# Antibody Recognition of a Bacterial Acylphosphatase

The surface of bacterial acylphosphatase covered by the starting antibody Fv comprised a helix, a neighbouring strand and the loop beyond it. VL lay across the helix and strand, while VH mainly met the strand's end and the loop. All complexes were modelled, and the binding outcomes drawn from them were predictions rather than measurements.

Target sequence: MLALRFTIQGRVQGVGFRYFVLHHARQLGVKGFVKNLPDGSVLVEAVGNEESVYSLMDLCRQGPPRARITGFLVNDALYTDYEDFIIK

Starting design: VH: EVQLVESGGGLVQPGGSLRLSCAASGFTISDYYTHWVRQSPGKGLEWVARINLEKDDTRYADSVKGRFTISADTSKNTAYLQMNSLRAEDTAIYYCSRQEFSGNNILDYWGQGTLVTVSS VL: DIQMTQSPILLSASVGDRVTITCRASQDIFQNLAWYQQRTNGSPRLLIYSASNLQSGVPSRFSGSRSGTDFTLTISSLQPEDEADYYCQQTLRLLLTFGAGTKVEIK

Numbering is sequential along each chain. Binder residues carry the prefix VH or VL, and unprefixed residues belong to the target.

## 1. VL D28S and N32I

VL D28S with VL N32I was predicted to diminish binding sharply relative to the start. The original CDR-L1 residues had hydrogen-bonded to target R61 and the F72 backbone, respectively. No reliable complex emerged, possibly because an isoleucine side chain cannot form hydrogen bonds.

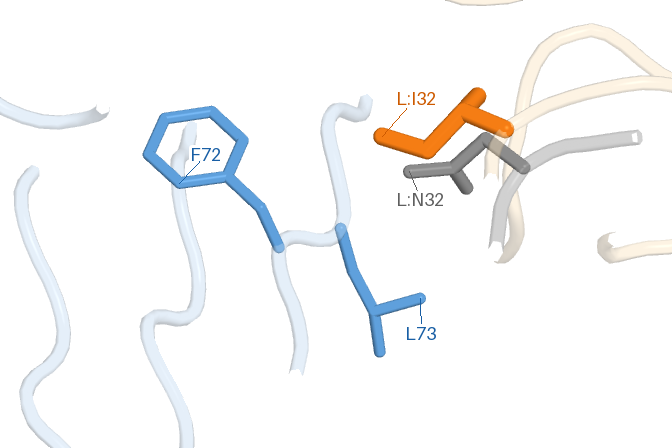
VL N32I beside F72 and L73, with the old side chain gray, the new one orange and target residues blue. The close-ups each come from a single predicted structure, whose polar contacts are dashed; the discussion ignores those that don't recur across predictions.

## 2. VL F30R and L94I

Combining VL F30R and VL L94I gave a much poorer predicted binder, of uncertain orientation. VL F30 had rested against target R61, I69, G71 and F72, whereas VL L94 only grazed Y54. Arginine plausibly sacrificed aromatic packing while bringing positive charge near R61.

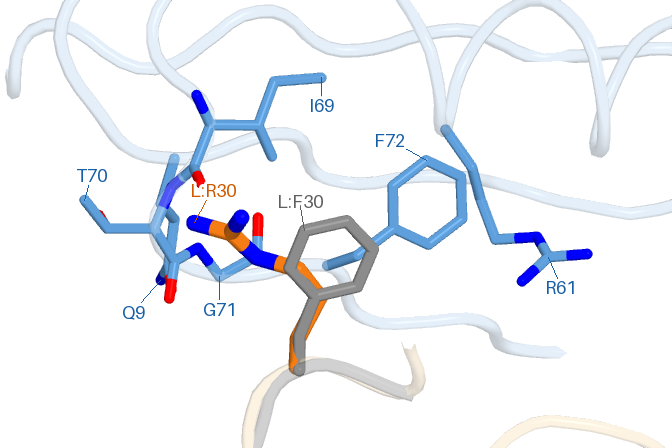
VL F30R, laid onto the earlier pose, near target R61 and I69 to F72.

## 3. VH Y33F and G103D, VL R93V

VH Y33F, VH G103D and VL R93V were expected to reduce affinity. VH F33 still touched target D76 but lost the hydrogen bond, and VH D103 remained peripheral. In CDR-L3, valine retained contact with M57 but surrendered Y54 and the D58 salt bridge. Either polar loss may have mattered.

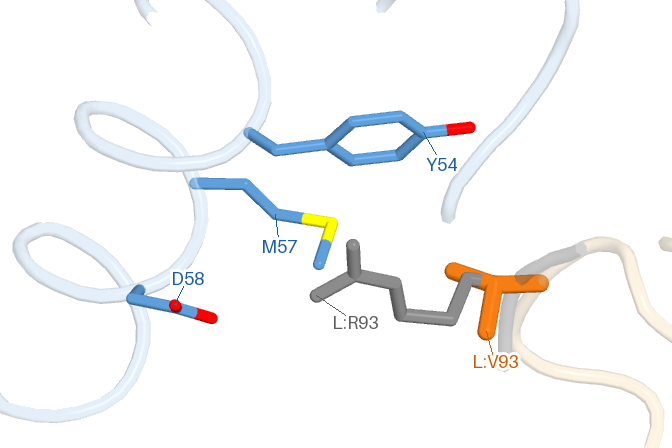
VL R93V with target Y54, M57 and D58.

## 4. VH S102I and N104F, VL D28G

Predicted binding diminished greatly with VH S102I, VH N104F and VL D28G. Both CDR-H3 positions had merely brushed the strand around target N75, while the VL D28 backbone bonded to R61. The complex became indeterminate, perhaps through added bulk or a more flexible CDR-L1.

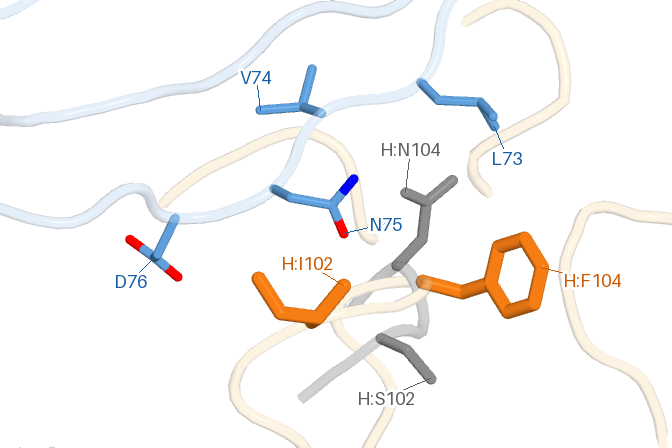
VH N104F and VH S102I along target L73 to D76.

## 5. VL D28N, F30W and L92T

The design carrying VL D28N, VL F30W and VL L92T was a far poorer predicted binder. All three original residues had contacted target R61, suggesting a disturbance around that helix residue. Without a dependable model, no single edit could be blamed.

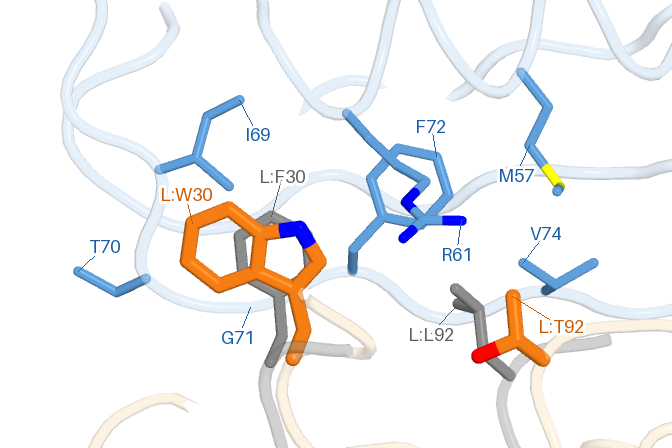
VL F30W and VL L92T near target M57, R61 and F72.

## 6. VH F101Y, VL R93Q

VH F101Y plus VL R93Q was predicted to diminish binding. VH F101 had scarcely reached target N75, whereas VL R93 paired with D58. The new contacts were uncertain, but losing that positive charge offered the likelier explanation.

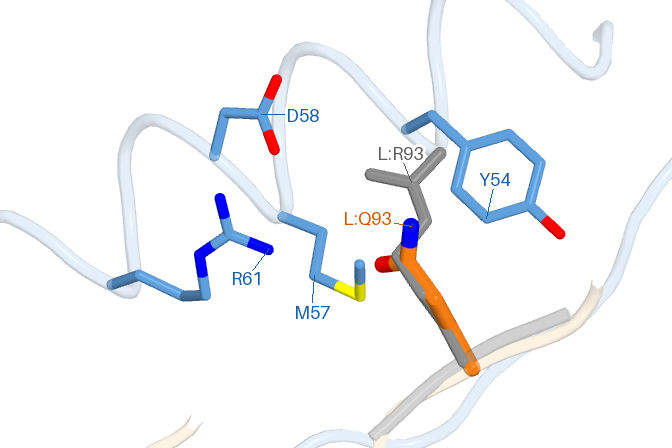
VL R93Q with target Y54, M57, D58 and R61.

## 7. VH G103S and N104M, VL L94N

Reduced affinity was expected from VH G103S, VH N104M and VL L94N. All three positions had been marginal. Serine stayed so, but methionine settled against target L4, V74 and N75, and asparagine hydrogen-bonded to Y54. These added contacts did not explain the decline, and the start remained the running best.

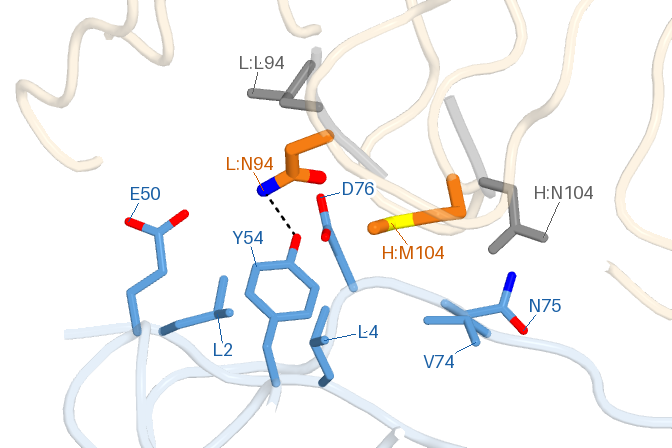
VH N104M and VL L94N near target L4, Y54, V74 and N75, with the old binder laid onto the new pose.

## 8. VH Y33T and K55V, VL L94Y

VH Y33T, VH K55V and VL L94Y were predicted to boost binding, and this design became the running best. Threonine relinquished target D76. In CDR-H2, valine lost lysine's contacts with A77 and L78 but lay against M1 and Y79. VL Y94 covered E50 and Y54, its backbone bonding to the latter, which leucine had only skimmed. Better packing may have outweighed the lost hydrogen bonds.

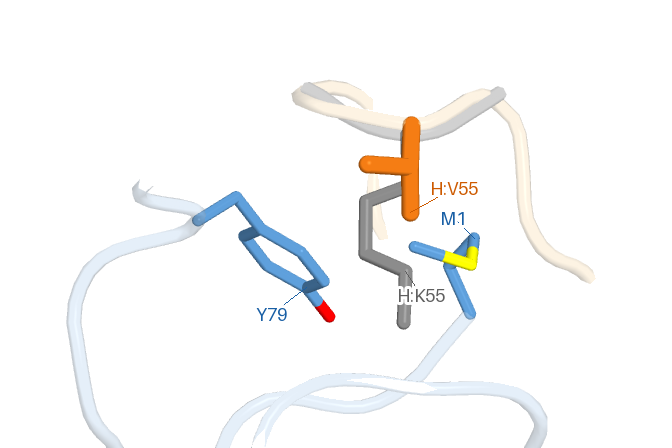
VH K55V near target M1 and Y79, with the old binder laid onto the new pose.

## 9. VL F30H and L92I

Against this new running best, VL F30H with VL L92I was expected to reduce affinity severely. Phenylalanine had spanned target R61 and I69 to F72, while leucine met M57 and R61. No trustworthy placement resulted; a more polar ring and altered branching may have fitted poorly between helix and strand.

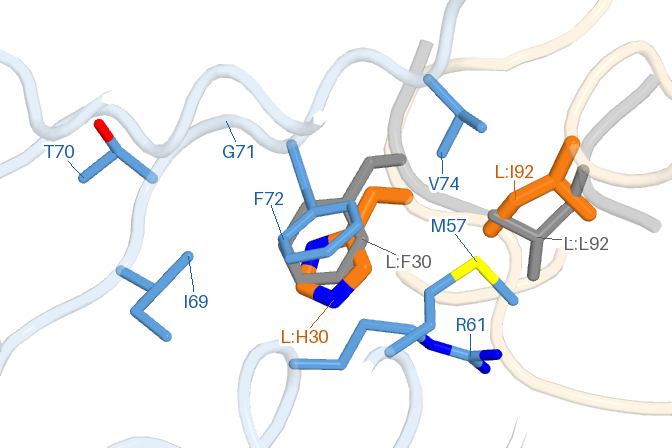
VL F30H and VL L92I near target M57, R61 and I69 to F72.

## 10. VH F101I and S102G, VL N32A

VH F101I, VH S102G and VL N32A produced a much poorer predicted binder, with unresolved geometry. VH F101 had been marginal, but VH S102 bonded backbone to backbone with target D76, and VL N32 bonded to the F72 and V74 backbones. Removing the amide or loosening CDR-H3 could have released the strand.

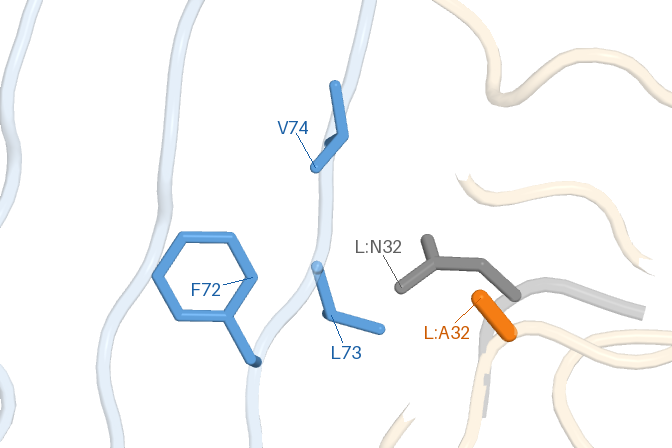
VL N32A beside target F72, L73 and V74.

## 11. VH E100T and S102L, VL F30W

Together, VH E100T, VH S102L and VL F30W were predicted to diminish binding markedly. VH E100 had lacked any persistent target contact, while the other positions held D76 and the patch around F72. The binder could not be placed reliably, leaving the cause open.

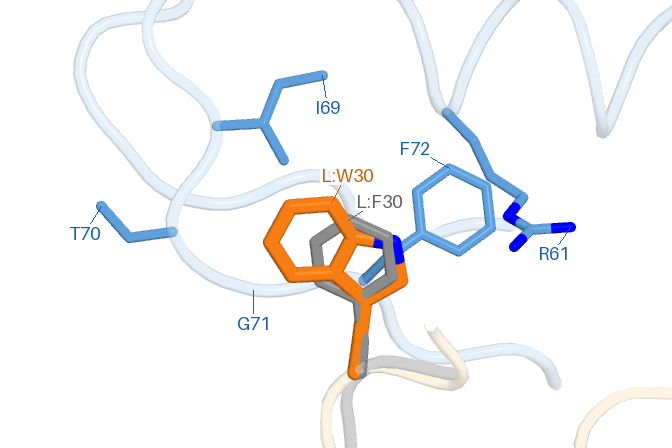
VL F30W near target R61 and I69 to F72.

## 12. VH S102L, VL F30W

VH S102L and VL F30W were expected to enhance affinity and were carried forward. Leucine preserved the backbone bond to target D76 and added packing against A77 and L78. Tryptophan covered I69 to F72, though no longer R61. Greater nonpolar burial probably helped.

Design 11 differed only by VH E100T, which isolated that edit as damaging in this background. The glutamate may have supported the shape of CDR-H3.

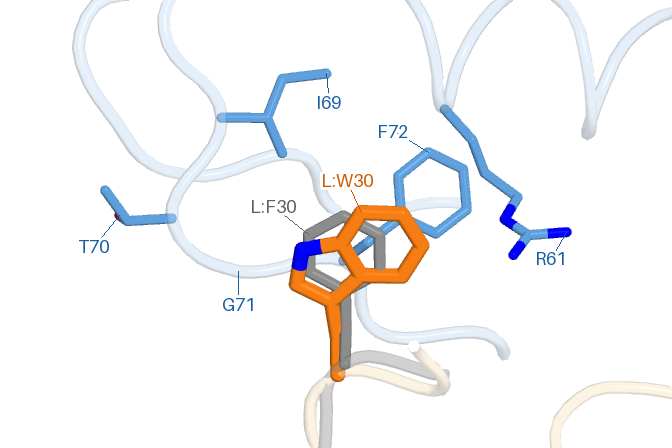
VL F30W alongside target R61, I69, T70, G71 and F72.

## 13. VH E54K, D56G and N105F

Adding VH E54K, VH D56G and VH N105F yielded a better predicted binder, which became the running best. The first edit gave up contact with target Y79, and the second lay off the interface. Phenylalanine reached L4, V74 and D76, where asparagine had made no lasting contact. This largely hydrophobic packing was the probable benefit, although it was not tested alone.

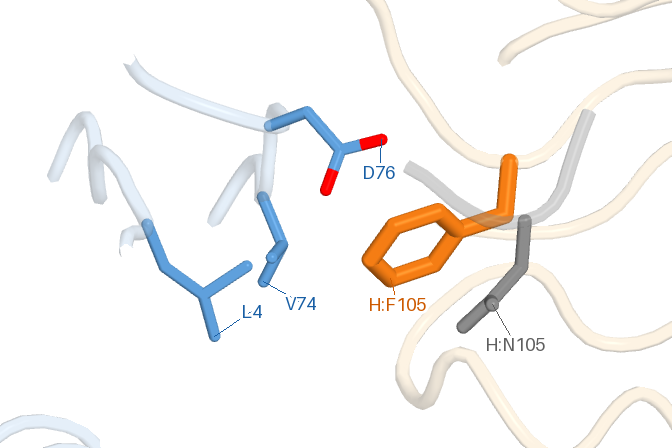
VH N105F with target L4, V74 and D76.

## 14. VH D57S and F101Y, VL D28I

A large reduction in affinity was expected from VH D57S, VH F101Y and VL D28I. Tyrosine retained target L78, and isoleucine kept the backbone bond to R61. Serine lost faint contacts with M1 and Y79, and nearby VH R59 lost its Y79 hydrogen bond. VH D57 may have oriented that arginine, but these small changes hardly explained so large a decline.

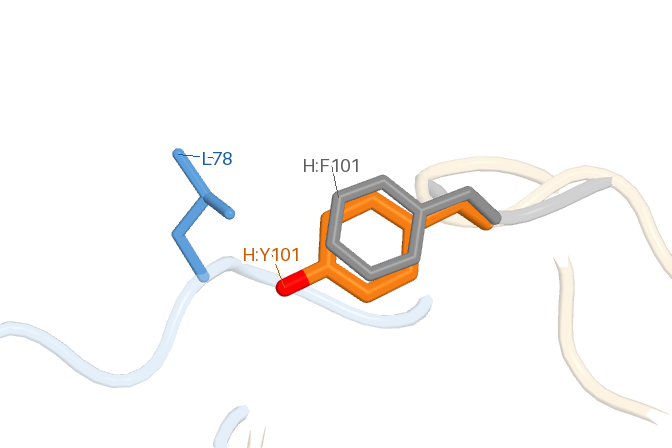
VH F101Y beside target L78.

## 15. VH G103R, VL N32H and R93P

VH G103R, VL N32H and VL R93P were predicted to diminish binding substantially. The original residues had held the target D76 backbone, the F72 and V74 backbones, and the D58 carboxylate, respectively. No convincing complex formed, perhaps because both strand and helix anchors were disturbed.

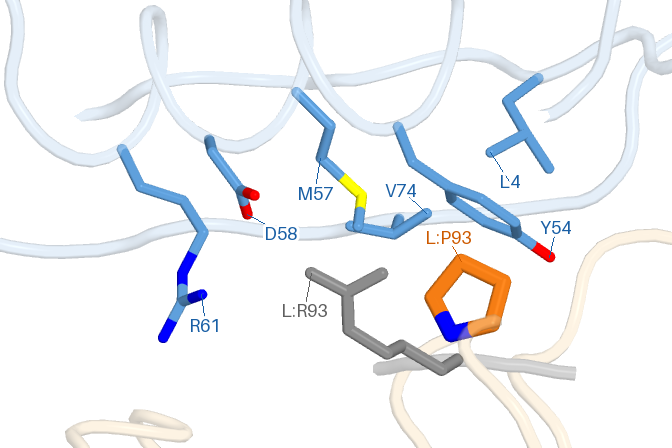
VL R93P near target Y54, M57, D58 and R61.

## The resulting interface

Design 13 was the overall best, a far better predicted binder than the start. It accumulated VH Y33T, VH E54K, VH K55V, VH D56G, VH S102L, VH N105F, VL F30W and VL L94Y.

Final design: VH: EVQLVESGGGLVQPGGSLRLSCAASGFTISDYTTHWVRQSPGKGLEWVARINLKVGDTRYADSVKGRFTISADTSKNTAYLQMNSLRAEDTAIYYCSRQEFLGNFILDYWGQGTLVTVSS VL: DIQMTQSPILLSASVGDRVTITCRASQDIWQNLAWYQQRTNGSPRLLIYSASNLQSGVPSRFSGSRSGTDFTLTISSLQPEDEADYYCQQTLRYLLTFGAGTKVEIK

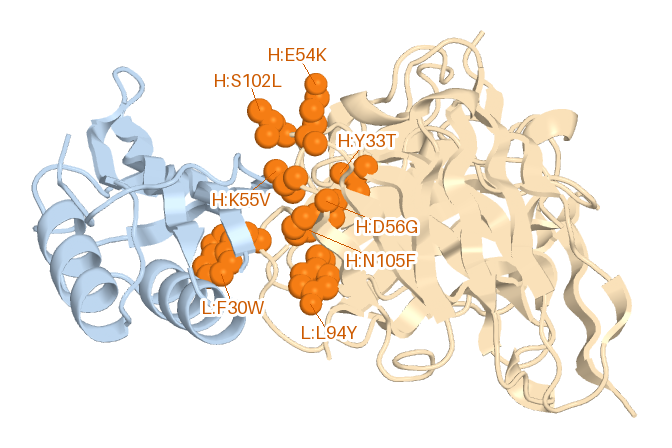
The final complex, with the target pale blue, the binder pale orange and side chains differing from the start as orange spheres.

The predictions favored hydrogen bonds along the target strand, flanked by nonpolar packing. Amides at VL Q31, VL N32 and VH N104, with the VH G103 backbone, engaged the main chain of F72, V74 and D76. Aromatic rings suited VL 30, over I69 to F72, and VH 105, against L4 and V74. Aliphatic VH L102 and VH V55 covered the loop from A77 to Y79.

On the helix, the favored arrangement placed VL Y94 against E50 and Y54, and VL L92 against M57 and R61. Arginines matched the target's acids: VL R93 with D58, VH R59 with E50 and, on the strand, VH R50 with D76.

The predictions disfavored VH E100T, arginine or histidine at VL 30, and replacement of VL D28, VL N32, VL L92 or VL R93. Except for VH E100T, these cautions rested on combined edits whose individual effects were not separated.